# Substitutions in a minibinder against a peptidase C39-like protein

The target is a peptidase C39-like domain-containing protein, or possibly one domain of it.

Target sequence: MSRWKPYNPNPRASNVGDCTVRAISKALNQDWETTYAGLSFMGFSLSDMPSANHVWSAYLRRKGFRRHLVDDHNQDIYTVRDFCEDNPKGTYILAIDGHVVCVQDGYYWDSWDSGNEIPIYYWER

The site spans a target helix bearing Asn53, His54 and Arg61, and strands bearing Arg66, Arg67, Leu69, Ile120 and Tyr121. The target's Asp48, Asp72, Asp76 and Asp97 add negative charge.

The starting binder has 88 residues: NILKIIKVLIEALREGKSEKKESYAEALGMKPEELIEADFRGKKPVVFKIPISKKYSKEEKDEIADEIAREVKKRSGKNVDVVIYSEN

Predicted structure:
Amino acid sequence: MSRWKPYNPNPRASNVGDCTVRAISKALNQDWETTYAGLSFMGFSLSDMPSANHVWSAYLRRKGFRRHLVDDHNQDIYTVRDFCEDNPKGTYILAIDGHVVCVQDGYYWDSWDSGNEIPIYYWER
Amino acid sequence: NILKIIKVLIEALREGKSEKKESYAEALGMKPEELIEADFRGKKPVVFKIPISKKYSKEEKDEIADEIAREVKKRSGKNVDVVIYSEN
């Protein structure tokens, strides 16, 4: 059984660089539109795009998330799938090179199979 | 002290990965082993372990991380990842 749960909350089922909206929507159990609006307001308040790391990070901090470095980062072998195996309970948002993905209850929720990607840090509340 | 960190990070990002890890550490007031490997020349995120005094809470560390990321993006155009941790 795969730990990948195919997930794309985008209202048009498109792939438009909305990984932060996607991952945060799953982590907060809210629809894509609510997340998009929240991130957009944060970007407006900070005078930058929602995709800027400091913008979506500020949104997550307001939701009670804090970031943690992945212990095994320096080996470049610890995957999203490995993270799921080690964390069968809870909600996390994993930051990867150029991508983010929600891990919830031992599964990763993404629009493509990101299981072999190498997370750098993660968010937990 | 944060402005000094930001200026050194900008210079490191412009020069890319090199044998200058020791000089970057010296410029930041850090030991070389406190820096993690980063791709200073590429589009990949740059992640720094920045050892800051235990007097800062986790929330304050995250705010500082985001301030650094914002300033680096403003000055270099690069959307970097910053993680601040303390040992122990």
């Amino acid at each position: 059984m795969s730990r990948w749960k195919p997930y794309n909350p985008n209202p048009r089922a498109s792939n438009v660089g909305d990984c932060t909206v996607r991952a945060i929507s799953k982590a907060l159990n809210q629809d894509w539109e609510t997340t998009y609006a929240g991130l957009s307001f944060m970007g407006f308040s900070l005078s930058d795009m929602p995709s800027a790391n400091h913008v979506w990070s500020a949104y997550l901090r307001r939701k009670g998330f804090r970031r943690h470095l992945v212990d095994d980062h320096n080996q470049d072998i610890y995957t999203v799938r490995d993270f799921c195996e080690d964390n069968p309970k809870g909600t996390y948002i994993l930051a990867i090179d150029g991508h983010v993905v929600c891990v919830q209850d031992g599964y990763y929720w993404d629009s493509w199979d990101s299981g072999n990607e190498i997370p750098i840090y993660y968010w937990e509340r | 002290n944060i402005l000094k960190i930001i200026k050194v990070l900008i210079e490191a990002l412009r020069e890319g990965k090199s044998e200058k890890k020791e000089s970057y550490a010296e410029a930041l007031g850090m030991k070389p082993e406190e820096l993690i490997e980063a791709d200073f020349r590429g589009k990949k995120p740059v992640v720094f372990k920045i050892p800051i005094s235990k007097k800062y809470s986790k929330e304050e560390k995250d705010e500082i991380a985001d301030e650094i990321a914002r300033e680096v993006k403003k000055r270099s155009g690069k959307n970097v990842d910053v993680v601040i941790y303390s040992e122990n």

All structures and binding outcomes here are computed predictions, and none has been measured. Each variant substitutes binder residues in the current lead, initially the starting design.

## 1. Pro45Ile

Pro45Ile comes out far behind in the prediction. The binder's loop proline rests against target Asp97 and Ile120, whereas the variant cannot be placed with confidence. A larger, branched side chain may fit this loop poorly.

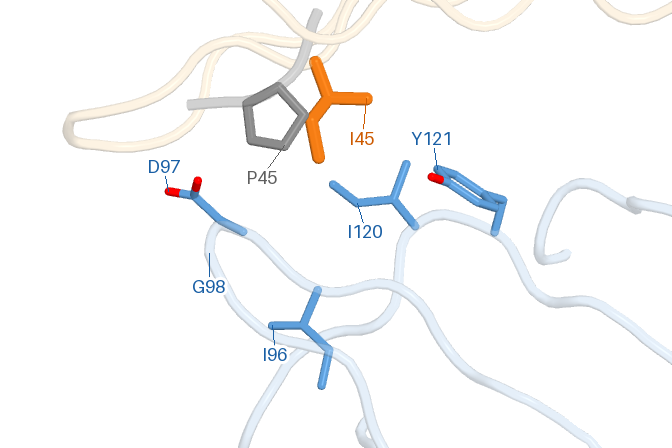
Pro45Ile near target Asp97 and Ile120, with the old side chain gray, the new one orange and target residues blue. Only one of the repeated predictions is pictured each time, with dashes for its possible hydrogen bonds; some don't hold up in repeat predictions, and the text doesn't count them.

## 2. Lys44Trp/Asp62Glu/Glu63Pro/Lys73Arg

This variant ranks lower than the current lead. In binder helix 3, the longer Glu62 forms salt bridges with target Arg61 and Arg67, but its backbone hydrogen bond moves from Arg67 to Arg61. Binder Trp44 trades contact with target Asp97 for a backbone bond to Gly98, while binder Arg73 preserves the salt bridge to target Asp48. The proline, lacking an amide hydrogen, may distort the helix, though no substitution is isolated.

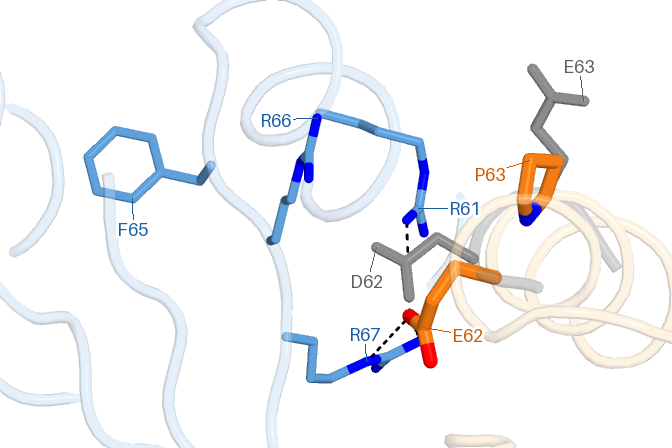
Asp62Glu/Glu63Pro beside target Arg61, Arg66 and Arg67.

## 3. Ala27Lys/Glu63Lys/Arg70Lys/Asn79Asp

Predicted affinity falls steeply, and no reliable pose emerges. In the current lead, binder Arg70 lies against target His54, and binder Asn79 hydrogen-bonds to target Ser51 and Asn53. Binder Glu63 grazes target Arg61, so a lysine there could be repelled, but the four effects cannot be separated.

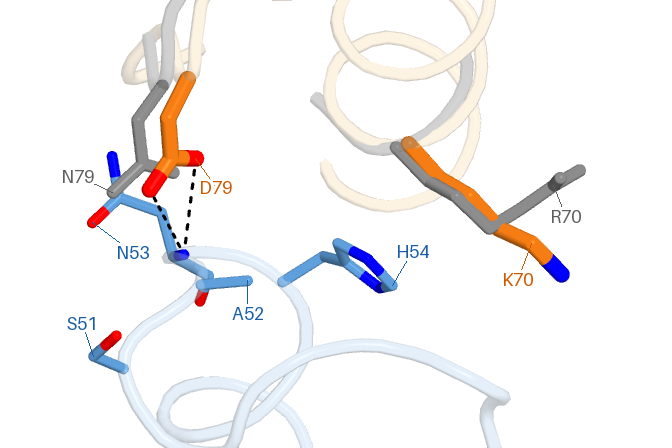
Arg70Lys/Asn79Asp with target Ser51, Ala52, Asn53 and His54.

## 4. Lys44Ala/Lys58Tyr/Glu59Gln/Asn79Tyr

These substitutions rank far lower, with the binder's placement uncertain. Glu59Gln removes the charge that pairs with target Arg66, and Lys44Ala shortens a side chain touching target Asp97. Asn79Tyr puts a large ring where a small amide bonds to the target backbone. Any of these could contribute.

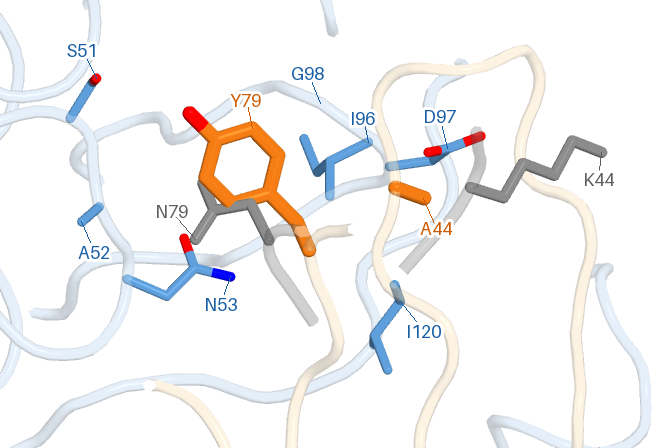
Lys44Ala/Asn79Tyr, laid onto the earlier design's pose, near target Asn53 and Asp97.

## 5. Asp81Leu

With Asp81Leu alone, the modelled interface deteriorates sharply. Asp81, on binder strand 3, hydrogen-bonds to target Asn53 and Tyr121. Leucine has a similar shape but no polar side-chain atoms, which probably explains why no convincing complex is found.

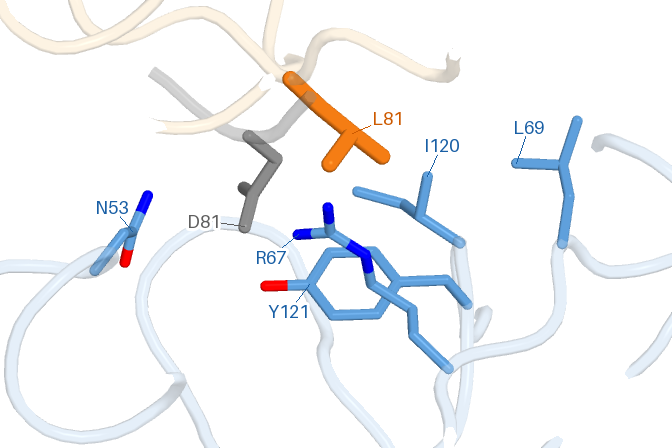
Asp81Leu among target Asn53, Arg67 and Tyr121.

## 6. Lys43Asp

Lys43Asp comes out ahead in the prediction and becomes the current lead. The binder's loop lysine only brushes target Asp97, and the aspartate makes no persistent contact in this comparison. The contacts do not explain the gain.

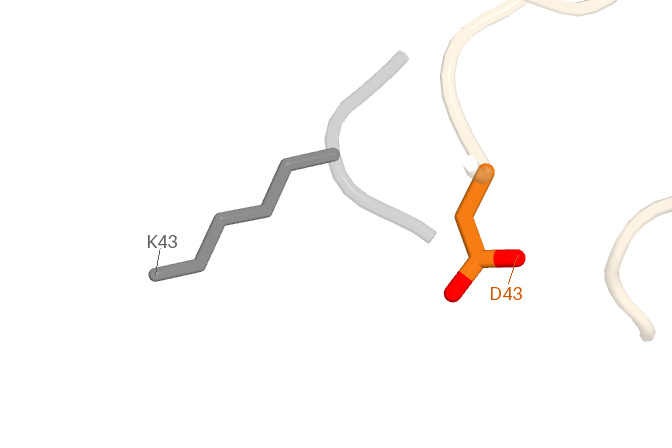
Lys43Asp, with the old binder laid onto the new pose and no target residue near enough to draw.

## 7. Glu22Lys/Pro45Ser/Pro51Lys/Asn79Asp

The modelled interface improves, and all four substitutions are carried forward. Binder Pro45 has no lasting contact in the Lys43Asp design, whereas Ser45 hydrogen-bonds to target Asp97 and the Gly98 backbone. Serine offers a hydroxyl and a backbone amide hydrogen, both absent from proline and plausibly suited to this acidic loop.

Binder Asp79 stays against target Ala52 and Asn53 but gives up the bond to Ser51, and neither new lysine engages the target. Elsewhere, binder Arg41 gains contacts with target Gln75, Pro119 and Ile120. The credit belongs to the set as a whole.

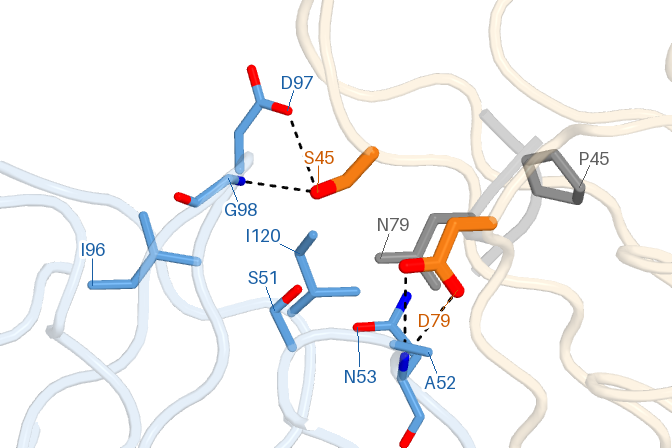
Pro45Ser/Asn79Asp with target Ala52, Asn53, Asp97 and Gly98.

## 8. Lys21Arg

Predicted affinity is essentially unchanged, and Lys21Arg is not kept. This binder loop position loses its salt bridge to target Asp72 and its hydrogen bond to Gln75. Binder Arg41 gains a salt bridge to target Asp76, which may compensate.

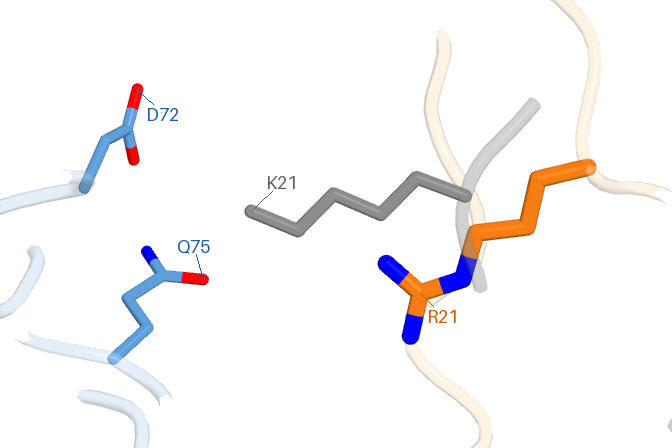
Lys21Arg near target Asp72 and Gln75.

## 9. Lys44Leu

Lys44Leu ranks lower. The leucine retains the backbone hydrogen bond to target Asp97 but loses touch with Gly98. Binder Ser45 also loses a hydrogen bond to target Asp97, and binder Asp43 now sits close to that same acid. The lysine's positive charge may help these acidic loops lie together.

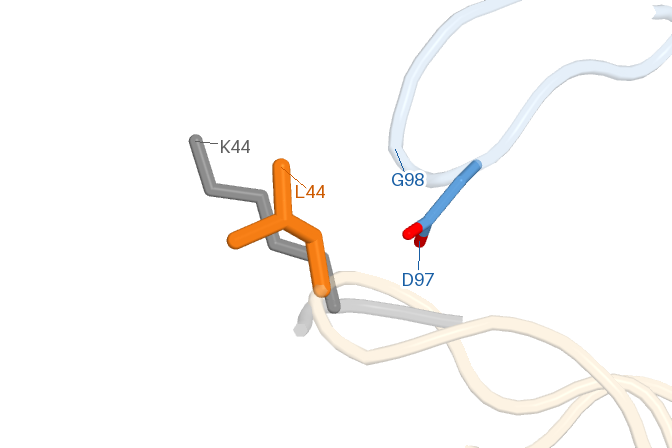
Lys44Leu beside target Asp97 and Gly98.

## 10. Val80Ile

Val80Ile ranks about level with the current lead, so valine stays. Both residues bond to target Asn53 through the binder's loop backbone, which is probably why an extra side-chain carbon matters little.

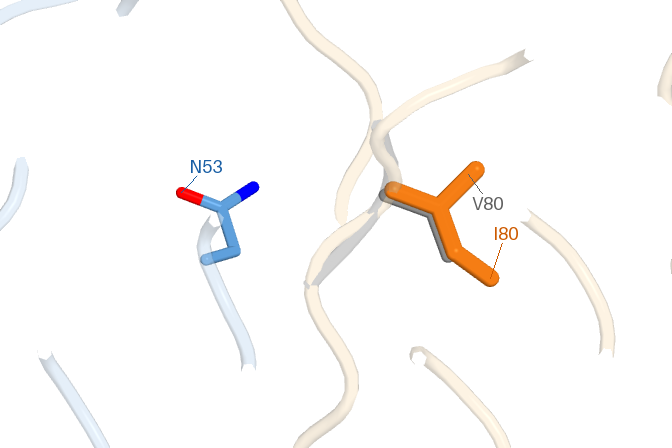
Val80Ile next to target Asn53.

## 11. Asp62Glu/Asp79Pro/Asp81Ser/Val83Tyr

This combination falls far behind in the prediction and has no dependable pose. Proline at binder position 79 cannot donate a backbone hydrogen bond, which may matter beside target Asn53, and the serine may be too short to bond to target Tyr121. The tyrosine could crowd the spot where binder Val83 meets target Arg67, Leu69 and Tyr121. Individual effects remain unresolved.

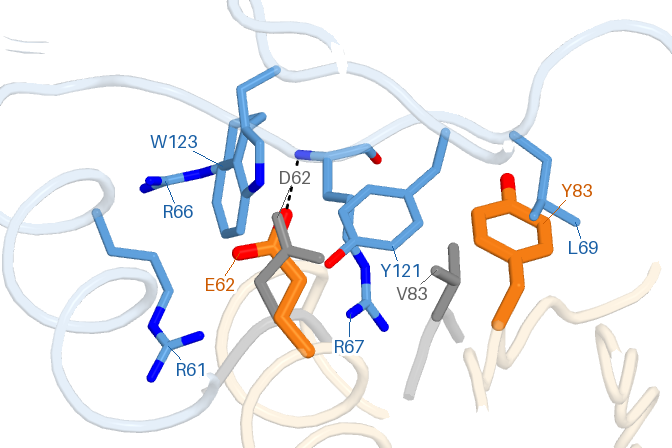
Asp62Glu/Val83Tyr with target Arg61, Arg67, Leu69 and Tyr121.

## 12. Glu63Gln/Asp66Val/Arg70Val/Asp81Thr

The modelled interface deteriorates greatly. In binder helix 3, Gln63 loses contact with target Arg61, and Val66 forfeits the salt bridges to target Arg61 and Arg67, though Val70 still touches target His54. Binder Thr81 meets target Tyr121 without hydrogen-bonding to it. Removing acids from a surface that faces arginines is a likely cause.

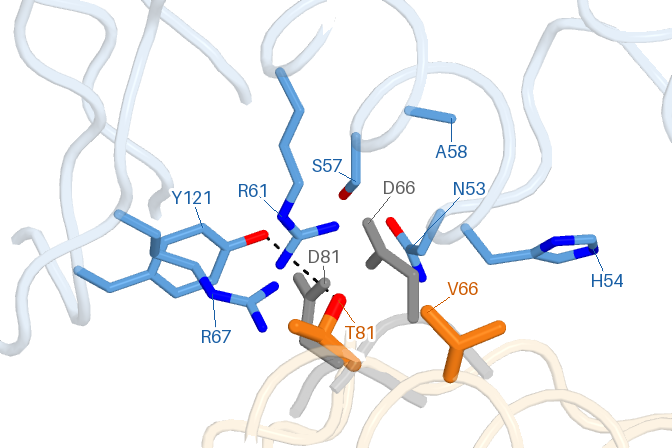
Asp66Val/Asp81Thr near target His54, Arg61, Arg67 and Tyr121.

## 13. Lys20Glu/Lys58Pro/Asp79Gln/Asp81Ile

Here predicted affinity falls a long way. Reversing the charge of binder Lys20 removes its salt bridge to target Asp76, and binder Pro58 loses the lysine's contacts with target His68 and the Arg67 backbone. Binder Gln79 still bonds to target Asn53, but binder Ile81 lies against target Ile120 and Tyr121 with no hydrogen bond. The added nonpolar contact apparently cannot offset the combined losses.

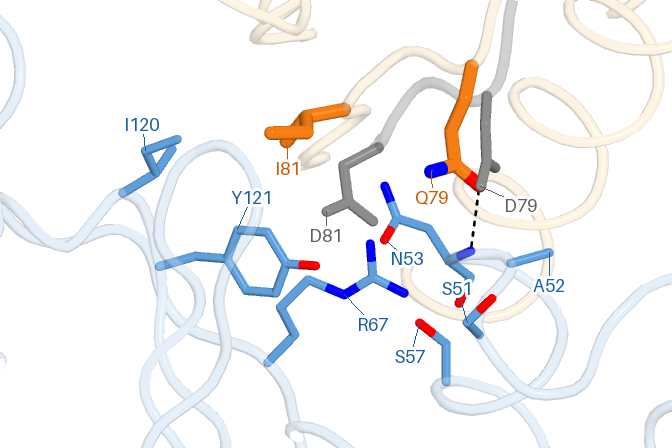
Asp79Gln/Asp81Ile with target Asn53, Ile120 and Tyr121.

## 14. Lys73Phe

Lys73Phe ranks far lower, leaving no well-defined complex. The lysine, in binder helix 3, pairs with target Asp48 and leans on Ala52. Phenylalanine offers nonpolar surface but no charge, suggesting that the salt bridge matters or that the ring does not fit.

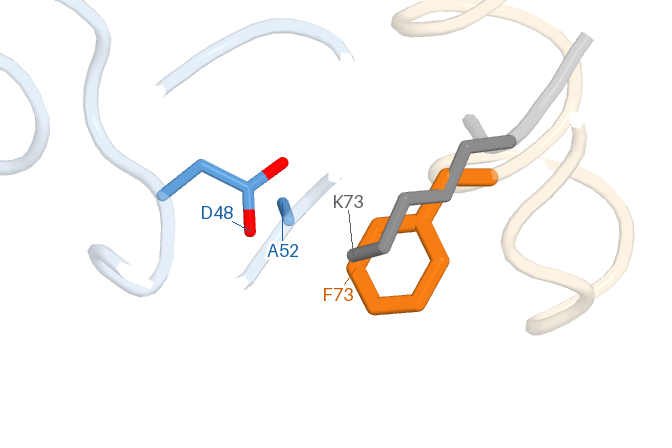
Lys73Phe beside target Asp48 and Ala52.

## 15. Lys58Glu/Ala65Leu/Asp66Thr/Arg70Glu

The variant comes out far behind in the prediction, and its pose shifts. Binder Glu58 loses the contacts with target Arg66, Arg67 and His68, and binder Leu65 finds no stable partner. Binder Thr66 hydrogen-bonds to target Arg61 in place of the aspartate's salt bridges, while binder Glu70 brings negative charge near target Asp48. Together, these probably spoil the charge match along helix 3.

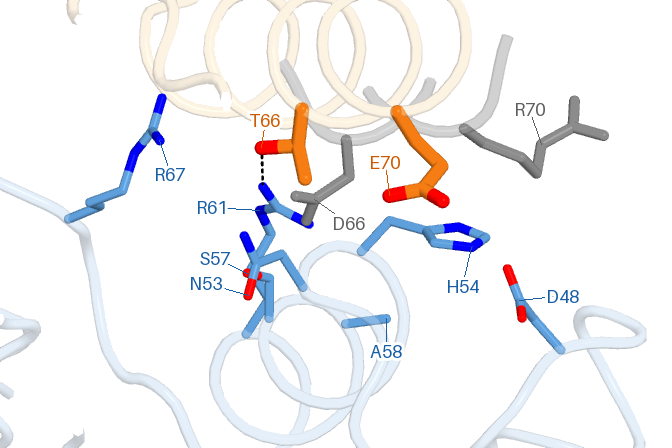
Asp66Thr/Arg70Glu near target Asp48, His54, Arg61 and Arg67.

## 16. Asp81Asn

Predicted affinity falls with Asp81Asn, though less than it does with leucine here. The amide keeps the hydrogen bond to target Tyr121 but loses contact with Asn53. Since the side chains are nearly the same size, the negative charge probably contributes, perhaps through attraction to nearby target Arg67.

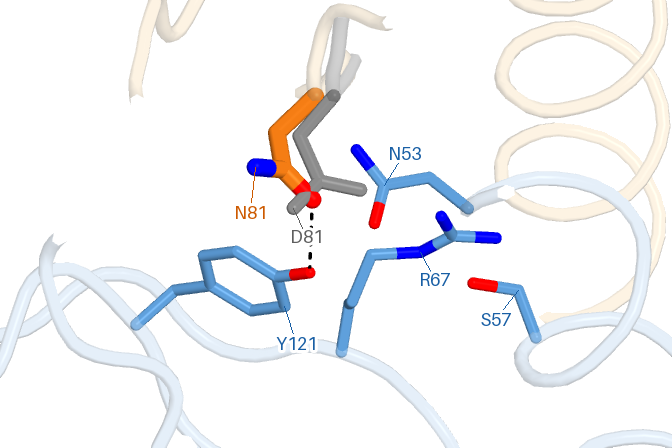
Asp81Asn among target Asn53, Arg67 and Tyr121.

## The final design and what the predictions favor

The best design is variant 7, which carries Glu22Lys/Lys43Asp/Pro45Ser/Pro51Lys/Asn79Asp. It ranks far higher than the start, and its interface is predicted with confidence.

Final sequence: NILKIIKVLIEALREGKSEKKKSYAEALGMKPEELIEADFRGDKSVVFKIKISKKYSKEEKDEIADEIAREVKKRSGKDVDVVIYSEN

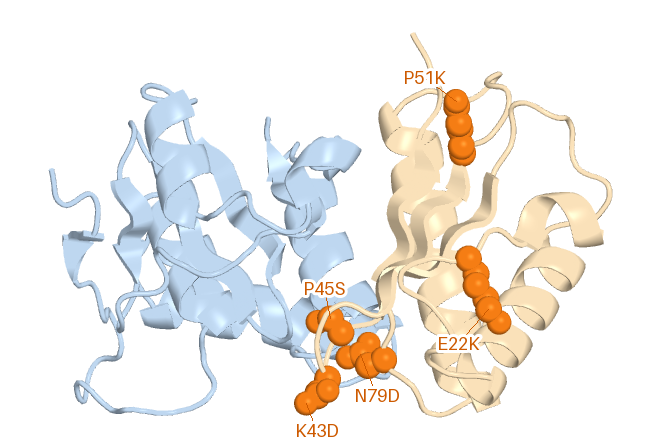
The final complex, with the target pale blue, the binder pale orange and side chains that differ from the start as orange spheres.

The predictions favor a binder helix whose charges complement the target's: Glu59, Asp62 and Asp66 facing the target's Arg61, Arg66 and Arg67 cluster, and Lys73 facing target Asp48. Support for these acids comes only from contacts and combined substitutions. Single substitutions make a clearer case for binder Asp81, where a short acid bonded to target Tyr121 outranks both asparagine and leucine.

Binder Val47, Val83 and Tyr85 supply nonpolar surface for target Leu69, Ile120 and Tyr121. Beside target Asp97 and Gly98, the favored binder loop has aspartate at 43, lysine at 44 and a small polar serine at 45. Near target Asn53, binder position 79 accommodates asparagine or aspartate, and position 80 valine or isoleucine.

The predictions disfavor hydrophobic replacements at binder positions 44, 45, 73 and 81. Less conclusively, they also disfavor prolines in helix 3 and the loss of its acids.